# Mutating a minibinder against a bacterial EVE domain protein

The target is an EVE domain-containing protein from bacteria, and the sequence used here may be just one domain of it. Its binding site, built mostly from helices and loops, mixes nonpolar side chains with asparagines and charged residues.

Target sequence: MPTTWLCKTEPDDYSYDDLARDGKTVWDGVNNPAANINIRAMKPGDHALIYHTGNEKRIAGLARVVSAPYEDPKHPGLNGKGEIARPVVDLEPVRPAKKDLTLADIKADPRFEIDGFELVRLARLSVMPVPPEAWKLIKAGAGL

Starting binder, 64 residues: MERKMTRQELYDRLAEIYKEQGYPSTDEDEIEDEVNDILEDGLPVEQTEEELEALRKHLEYINQ

Predicted structure:
């Protein structure tokens, strides 16, 4: 069973529409250690929810992880544990969200009080796992 | 009156959290970037402590 991840982006920099137009992208530019831990755990076939930050604060669409983690060509190298220091993955679009599911909607809905779903509590975490219960709610709420 | 955590306090706390969770070699530059982001938010110490605890719990969760 594939893992579902949530990946945050500023839509003015790179939106779901940009991903859909490009057909594939390298998910790069992540500097946060906890986010990089999550990227290193990604596997081909995993789902990736694209979340638009800024003024939108909403689930924008669904993508798929289509590579194993690899070294960012712009920042190659391993960390002190011998792991990829700045990991990246390739994503391909699957489908855009058909409904607006916003952070405000998620905060207002107690069904999203799920262990391991940190979207509300960890604002600076740009890549996080989405537990299966949260995935089901997001799929329905965002029309995925 | 609410005070804010200092740069050194934040660095030491983040480094400790990552070390406790099995990531003792987290790049110093990455930790410093996270410190800078927290300082830019400018939150009172209580709210910052809540976020640090949420981070600890997140790392525990993914280590299970």
């Amino acid at each position: 069973m594939p893992t579902t991840w949530l990946c945050k982006t500023e839509p003015d920099d790179y939106s779901y529409d940009d991903l859909a137009r490009d057909g594939k992208t390298v998910w790069d530019g992540v500097n946060n250690p906890a986010a990089n831990i999550n990227i290193r755990a990604m596997k081909p076939g995993d789902h990736a929810l694209i979340y638009h930050t800024g003024n939108e604060k909403r689930i924008a669409g669904l993508a798929r992880v289509v590579s194993a983690p690899y070294e960012d060509p712009k920042h190659p190298g391993l960390n002190g544990k011998g792991e990829i220091a700045r990991p990246v993955v390739d994503l391909e679009p699957v489908r855009p969200a058909k409904k607006d599911l916003t952070l405000a909607d998620i905060k207002a809905d107690p069904r999203f009080e799920i262990d391991g779903f940190e979207l509300v509590r960890l604002a600076r975490l740009s890549v996080m796992p989405v537990p299966p219960e949260a995935w089901k709610l997001i799929k329905a709420g965002a029309g995925l | 009156m609410e005070r804010k955590m200092t740069r050194q306090e934040l660095y030491d706390r983040l480094a400790e959290i990552y070390k406790e969770q099995g990531y003792p070699s987290t790049d110093e530059d990455e930790i410093e970037d996270e410190v800078n982001d927290i300082l830019e938010d400018g939150l009172p110490v209580e709210q910052t402590e809540e976020e640090l605890e949420a981070l600890r719990k997140h790392l525990e969760y993914i280590n299970q």

At the outset, binder Y18 in helix 1 rests on target P33 and A34. Helix 2 brings acidic side chains to target R86 and R124, while helix 3 lies along target L122 and its neighbours.

All structures and outcomes are computed rather than measured, with each effect judged by comparing predicted interfaces. Each design mutates the incumbent, meaning the best binder so far.

## G42D and E51Y

Binder G42 sits in a loop without a stable target contact, while E51 in helix 3 forms a salt bridge with target R124. Predicted affinity increases, and both mutations carry forward.

D42 finds no lasting partner, but Y51 lies against target L122 and R124. That arginine also gains a hydrogen bond from the binder's D37 backbone and a salt bridge with binder E40, while losing contact with binder I38. An aromatic ring plausibly suits the leucine and the arginine's long side chain, although neither mutation is tested alone.

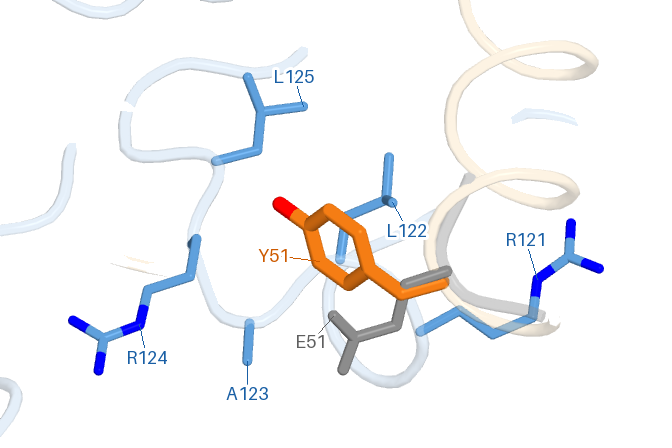
E51Y with target R121, L122, A123, R124 and L125, showing the old side chain in gray, the new in orange and target residues in blue. Dashes in these pictures mark polar contacts in a single prediction; the text counts only contacts that most of the models share.

## E32N

Binder E32, in helix 2, has no consistent contact with the target. Predicted affinity is essentially unchanged, so the incumbent stays. N32 is equally unengaged, suggesting that this charge matters little. Next door, binder D33 trades its hydrogen bond to target N31 for simple packing.

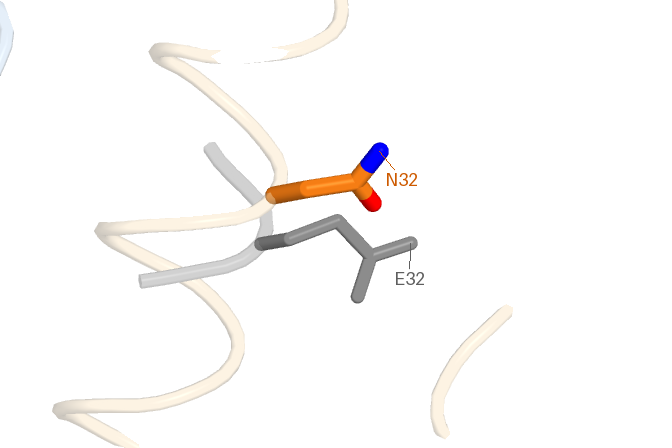
E32N, with no target residue near enough to draw.

## S25E and L55P

Binder loop residue S25 touches target G80, and L55 in helix 3 grazes target A34 and L122. The pair is predicted to diminish binding and is dropped.

The binder shifts, with E25 reaching target I37 and making a backbone hydrogen bond to target K81, while P55 brushes target R121. Binder G22, D27 and E30 lose contacts with target K81, R86 and N31, respectively. Proline may distort helix 3, but the glutamate could also be responsible.

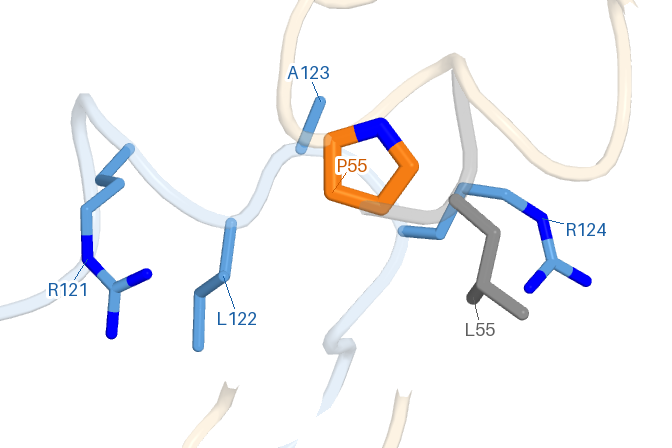
L55P with target R121, L122, A123 and R124, the old binder overlaid on the new pose.

## S25Q and Y51W

Binder S25 contacts target G80, and binder Y51 rests on target L122 and R124. Predicted affinity decreases sharply, leaving the incumbent in place. The binder can no longer be placed reliably, so there are no new contacts to interpret. Either larger side chain might fit poorly.

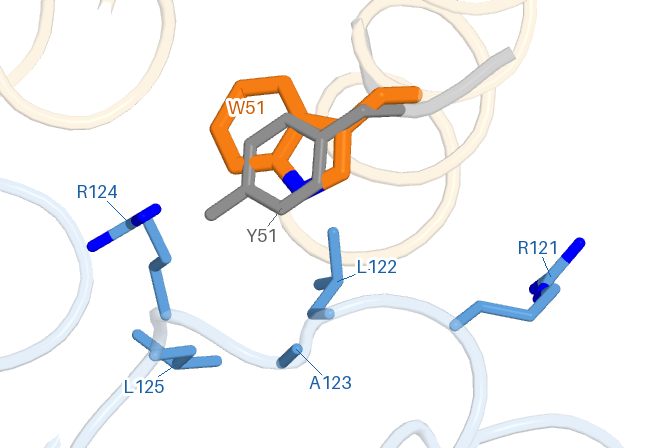
Y51W beside target R121, L122, A123, R124 and L125.

## I62H

Near the end of helix 3, binder I62 sits against target I37. Histidine here lowers predicted affinity and is not kept.

H62 contacts target G116 and P129 and hydrogen-bonds to the G116 backbone, while binder Y23 gains a hydrogen bond to target E83. These bonds may not repay the lost nonpolar packing, since polar groups must give up water to form them.

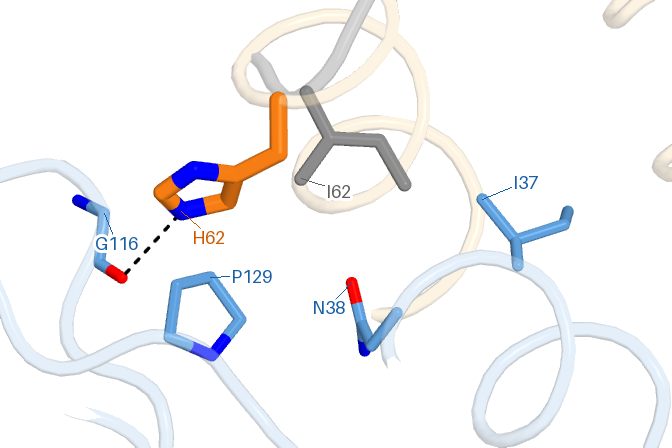
I62H among target I37, N38, G116 and P129.

## S25R

Binder S25, the loop residue against target G80, now changes alone. Arginine is predicted to diminish binding, and the incumbent stands. R25 holds no persistent contact. A small residue probably fits this spot better, and positive charge may be unwelcome near target K81.

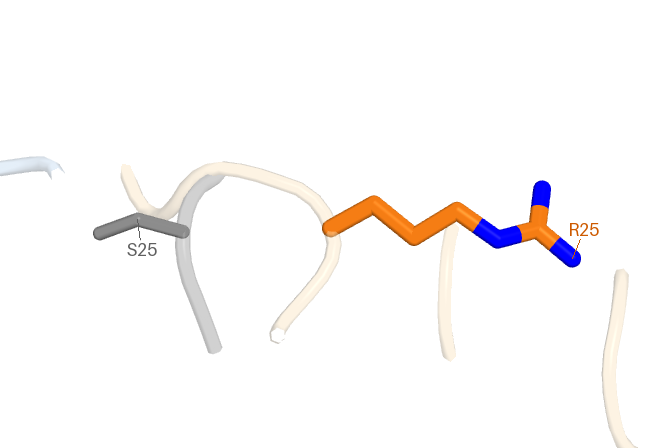
S25R, with the old binder overlaid on the new pose and no target residue close enough to draw.

## A54E

Binder A54 in helix 3 nestles against target R121 and L122. Predicted affinity decreases, so alanine stays.

E54 keeps that packing and adds a salt bridge to target R121, but it also approaches the negatively charged target E118. Repulsion may outweigh the new attraction, which is why a charge should be judged against all its neighbours.

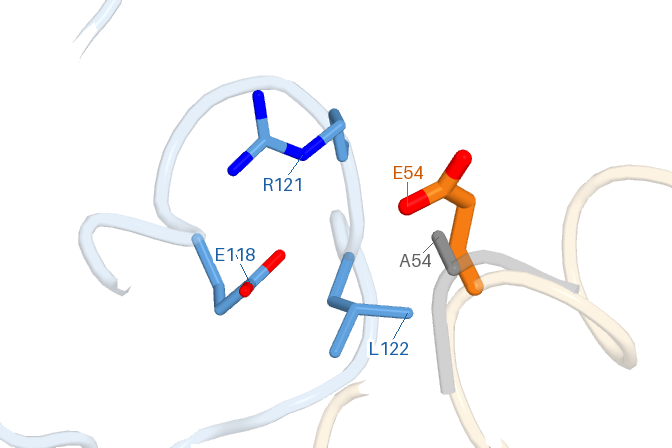
A54E with target E118, R121 and L122.

## Y18L

Binder Y18 in helix 1 covers target P33 and A34. With leucine, predicted affinity falls steeply, and the design is set aside. No dependable binding arrangement emerges, suggesting that a shorter nonpolar side chain cannot stand in for tyrosine.

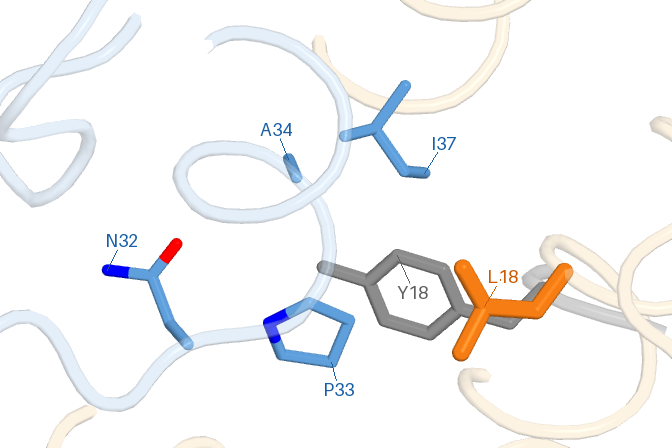
Y18L facing target N32, P33, A34 and I37.

## Y18M

The same binder tyrosine, against target P33 and A34, becomes a flexible methionine. This is predicted to diminish binding greatly, and Y18 remains. The binder's placement is again uncertain. Flexibility apparently does not replace the flat ring, its hydroxyl, or both.

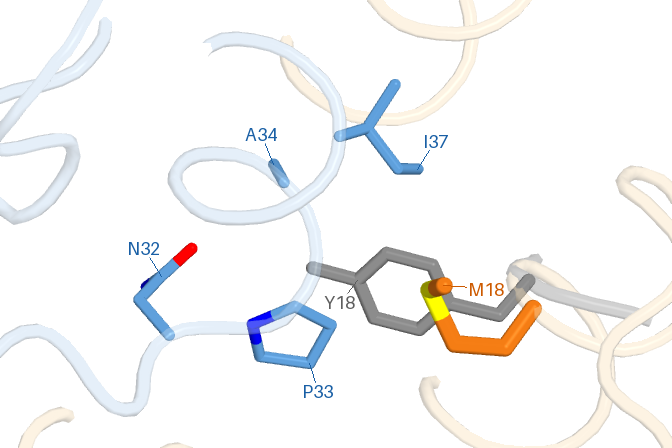
Y18M facing target N32, P33, A34 and I37.

## Y18M and E40G

This design replaces binder Y18, on target P33 and A34, along with E40 in helix 2, which pairs with target R124. Predicted affinity drops heavily, and neither mutation is kept. The modelled complex is too uncertain to read. Since Y18M alone produces a large loss, the effect of E40G cannot be judged.

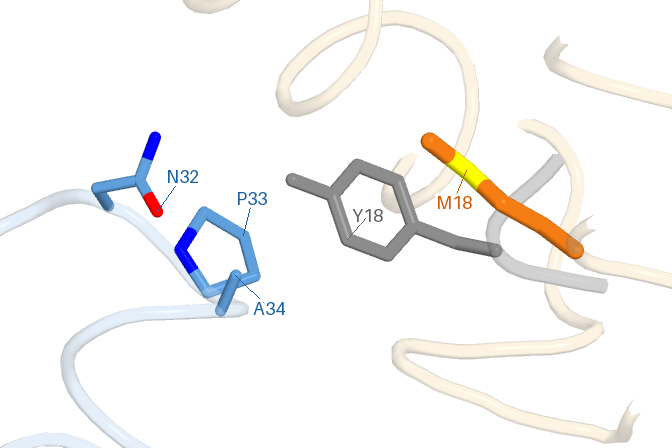
Y18M near target N32, P33 and A34.

## D33E

Binder D33 in helix 2 hydrogen-bonds to target N31. Lengthening it to glutamate is predicted to boost binding, and this design becomes the incumbent.

E33 now packs against target N31. Binder T26 reaches target G80, while binder E30 loses its packing and salt bridge with target R86. These contacts do not clearly explain the gain, though glutamate's greater preference for helices may contribute.

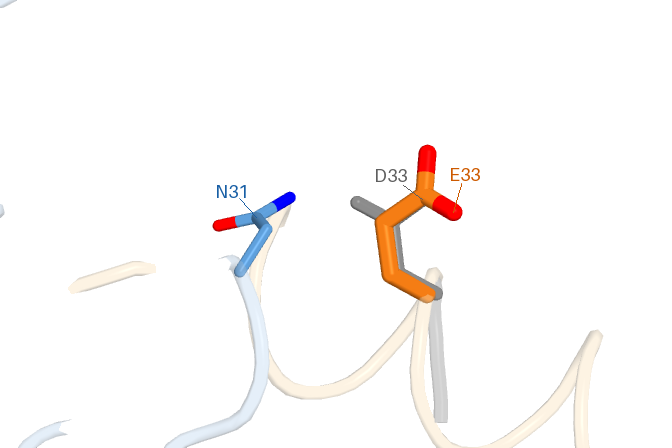
D33E next to target N31.

## D27S

Binder loop residue D27 only skims target R86. Predicted affinity increases with serine, which carries forward.

S27 has no stable contact itself, but its neighbours adjust. Binder S25 settles on target G80, binder T26 moves from target G80 to P33, and binder D29 hydrogen-bonds to target N31. The benefit is probably indirect, through a better-seated loop.

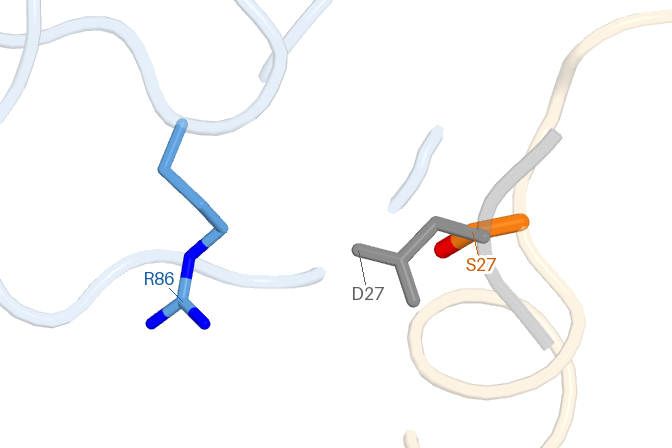
D27S near target R86.

## P24Y

Binder P24 lies in the same loop, with no regular target partner. Tyrosine decreases predicted affinity, so proline is retained. Y24 does not engage the target either, and the contacts offer no explanation. Proline's rigidity may help shape the loop.

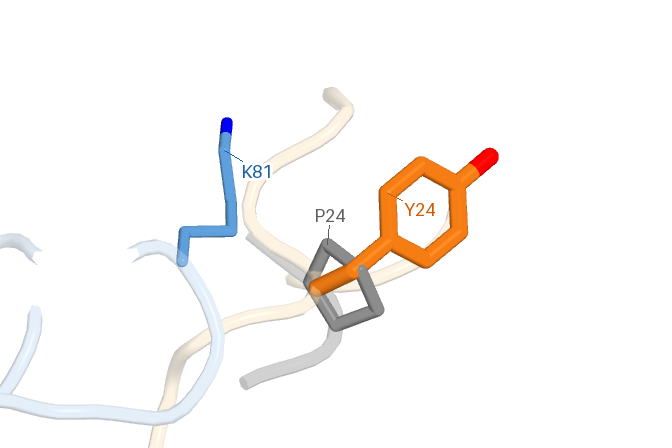
P24Y near target K81.

## T26V and L55I

Binder T26 in the loop leans on target P33, while L55 in helix 3 lightly touches target A34 and L122. Together the mutations are predicted to boost binding, and both join the incumbent.

V26 stays on target P33, I55 grazes target L122, and binder Y51 gains a hydrogen bond to the backbone of target R124. Swapping threonine's hydroxyl for a methyl may suit the nonpolar proline ring, but the credit cannot be assigned to either mutation.

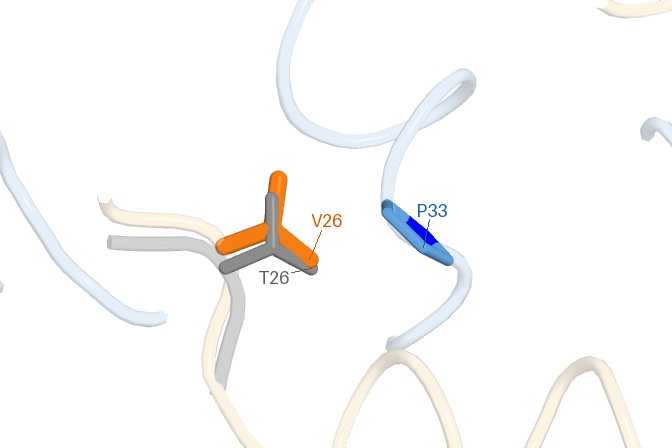
T26V against target P33.

## Y23L and E40Q

Binder loop residue Y23 rests on target I37, and E40 in helix 2 forms a salt bridge with target R124. A large decrease in predicted affinity follows, and the incumbent holds.

L23 still reaches target I37, but Q40 hardly meets target R124. Binder Y18 also loses its packing on target A34 and I37 and its hydrogen bond to the A34 backbone. The missing salt bridge, the disturbance around Y18, or both could account for the loss.

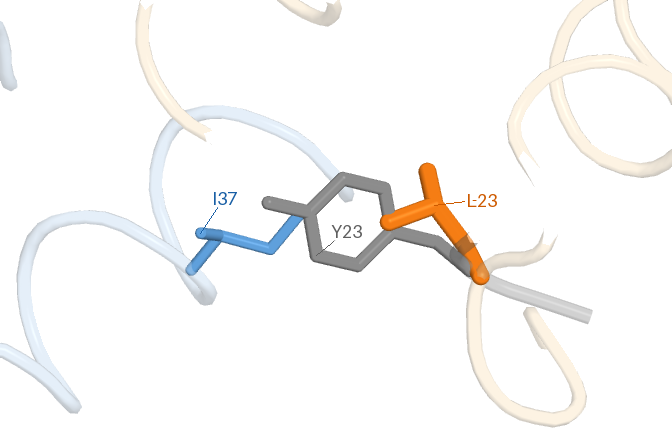
Y23L against target I37.

## Y18F and E30R

Binder Y18 contacts target P33, A34 and I37 and hydrogen-bonds to the A34 backbone. Binder E30 in helix 2 touches target N31 and P33, hydrogen-bonds to N36 and forms a salt bridge with R40. The pair is predicted to diminish binding severely and is discarded.

No trustworthy placement results. Phenylalanine lacks the hydroxyl, and arginine would bring positive charge toward target R40, so either change could be costly.

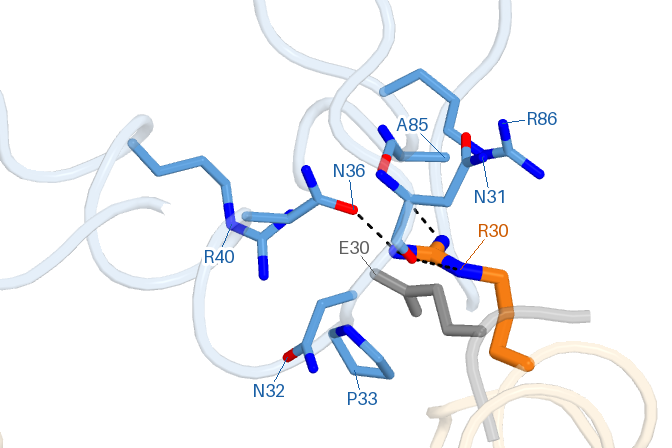
E30R with target N31, N32, P33, N36, R40, A85 and R86.

## D29Y

Binder D29 in helix 2 makes only glancing contact with target N31. Predicted affinity stays about level, and the incumbent is unchanged. Y29 lies against target N31 and R86, while binder E30 loses its packing on N31, so the gain and loss may cancel.

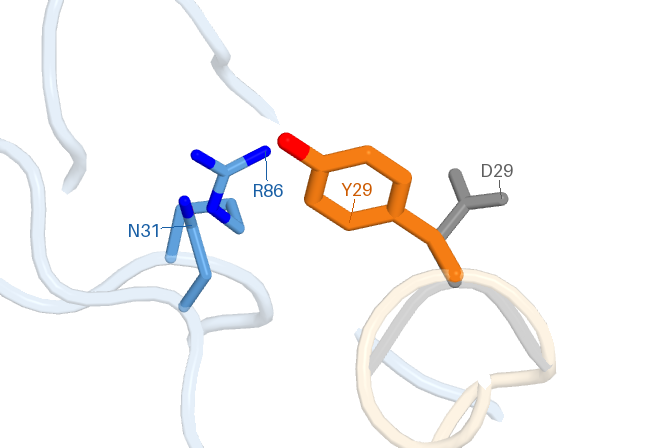
D29Y with target N31 and R86.

## E30L and I62G

Binder E30 engages target N31, P33, N36 and R40, while binder I62 now just brushes target I37, N38 and P129. Predicted affinity decreases greatly, and both mutations are rejected.

The binder has no well-defined position on the target. Leucine cannot make glutamate's polar bonds, and glycine may loosen the end of helix 3, but their effects cannot be separated.

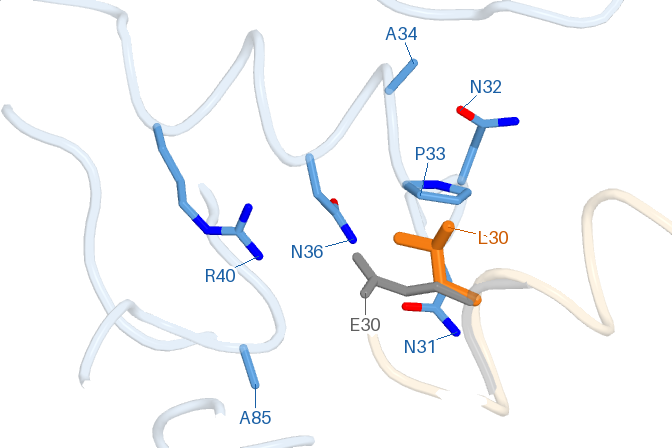
E30L with target N31, N32, P33, A34, N36, R40 and A85, the variant overlaid on the earlier design's pose.

## The final design

The best design overall comes from the T26V and L55I step and also carries D27S, D33E, G42D and E51Y. Its predicted affinity is far higher than the starting binder's, and its interface is modelled with confidence.

Final sequence: MERKMTRQELYDRLAEIYKEQGYPSVSEDEIEEEVNDILEDDLPVEQTEEYLEAIRKHLEYINQ

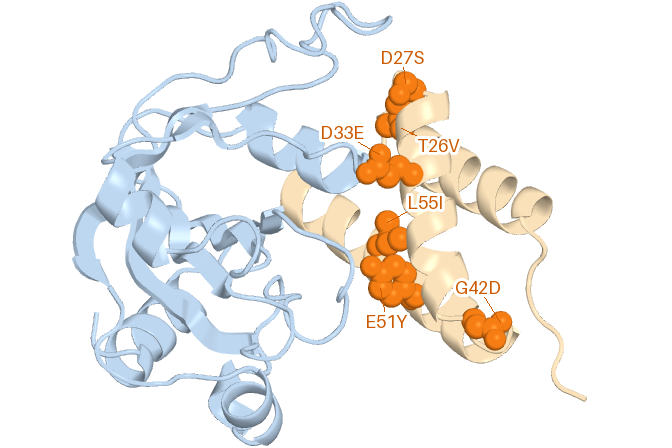
The whole final complex, with the target in pale blue, the binder in pale orange and side chains that differ from the start as orange spheres.

## What this target wants from a binder

Around target P33, A34 and I37, the predictions favor tyrosine at binder position 18, accompanied by Y23 and V26. The loop does best with proline at 24 and small serines at 25 and 27. In helix 2, the favored design has glutamate at 30, facing target N36 and R40, and at 33, against target N31.

Around target R124 and L122, it offers acidic binder residues at 40 and 41, tyrosine at 51 and a small alanine at 54. Binder E34, H58 and Y61 also contact the target, but their alternatives are untested.

The predictions argue against leucine or methionine at binder position 18, tyrosine at 24, arginine at 25, glutamate at 54 and histidine at 62. Removing the negative charge at 30 or 40, or placing proline in helix 3, also looks risky, though that evidence comes only from paired mutations.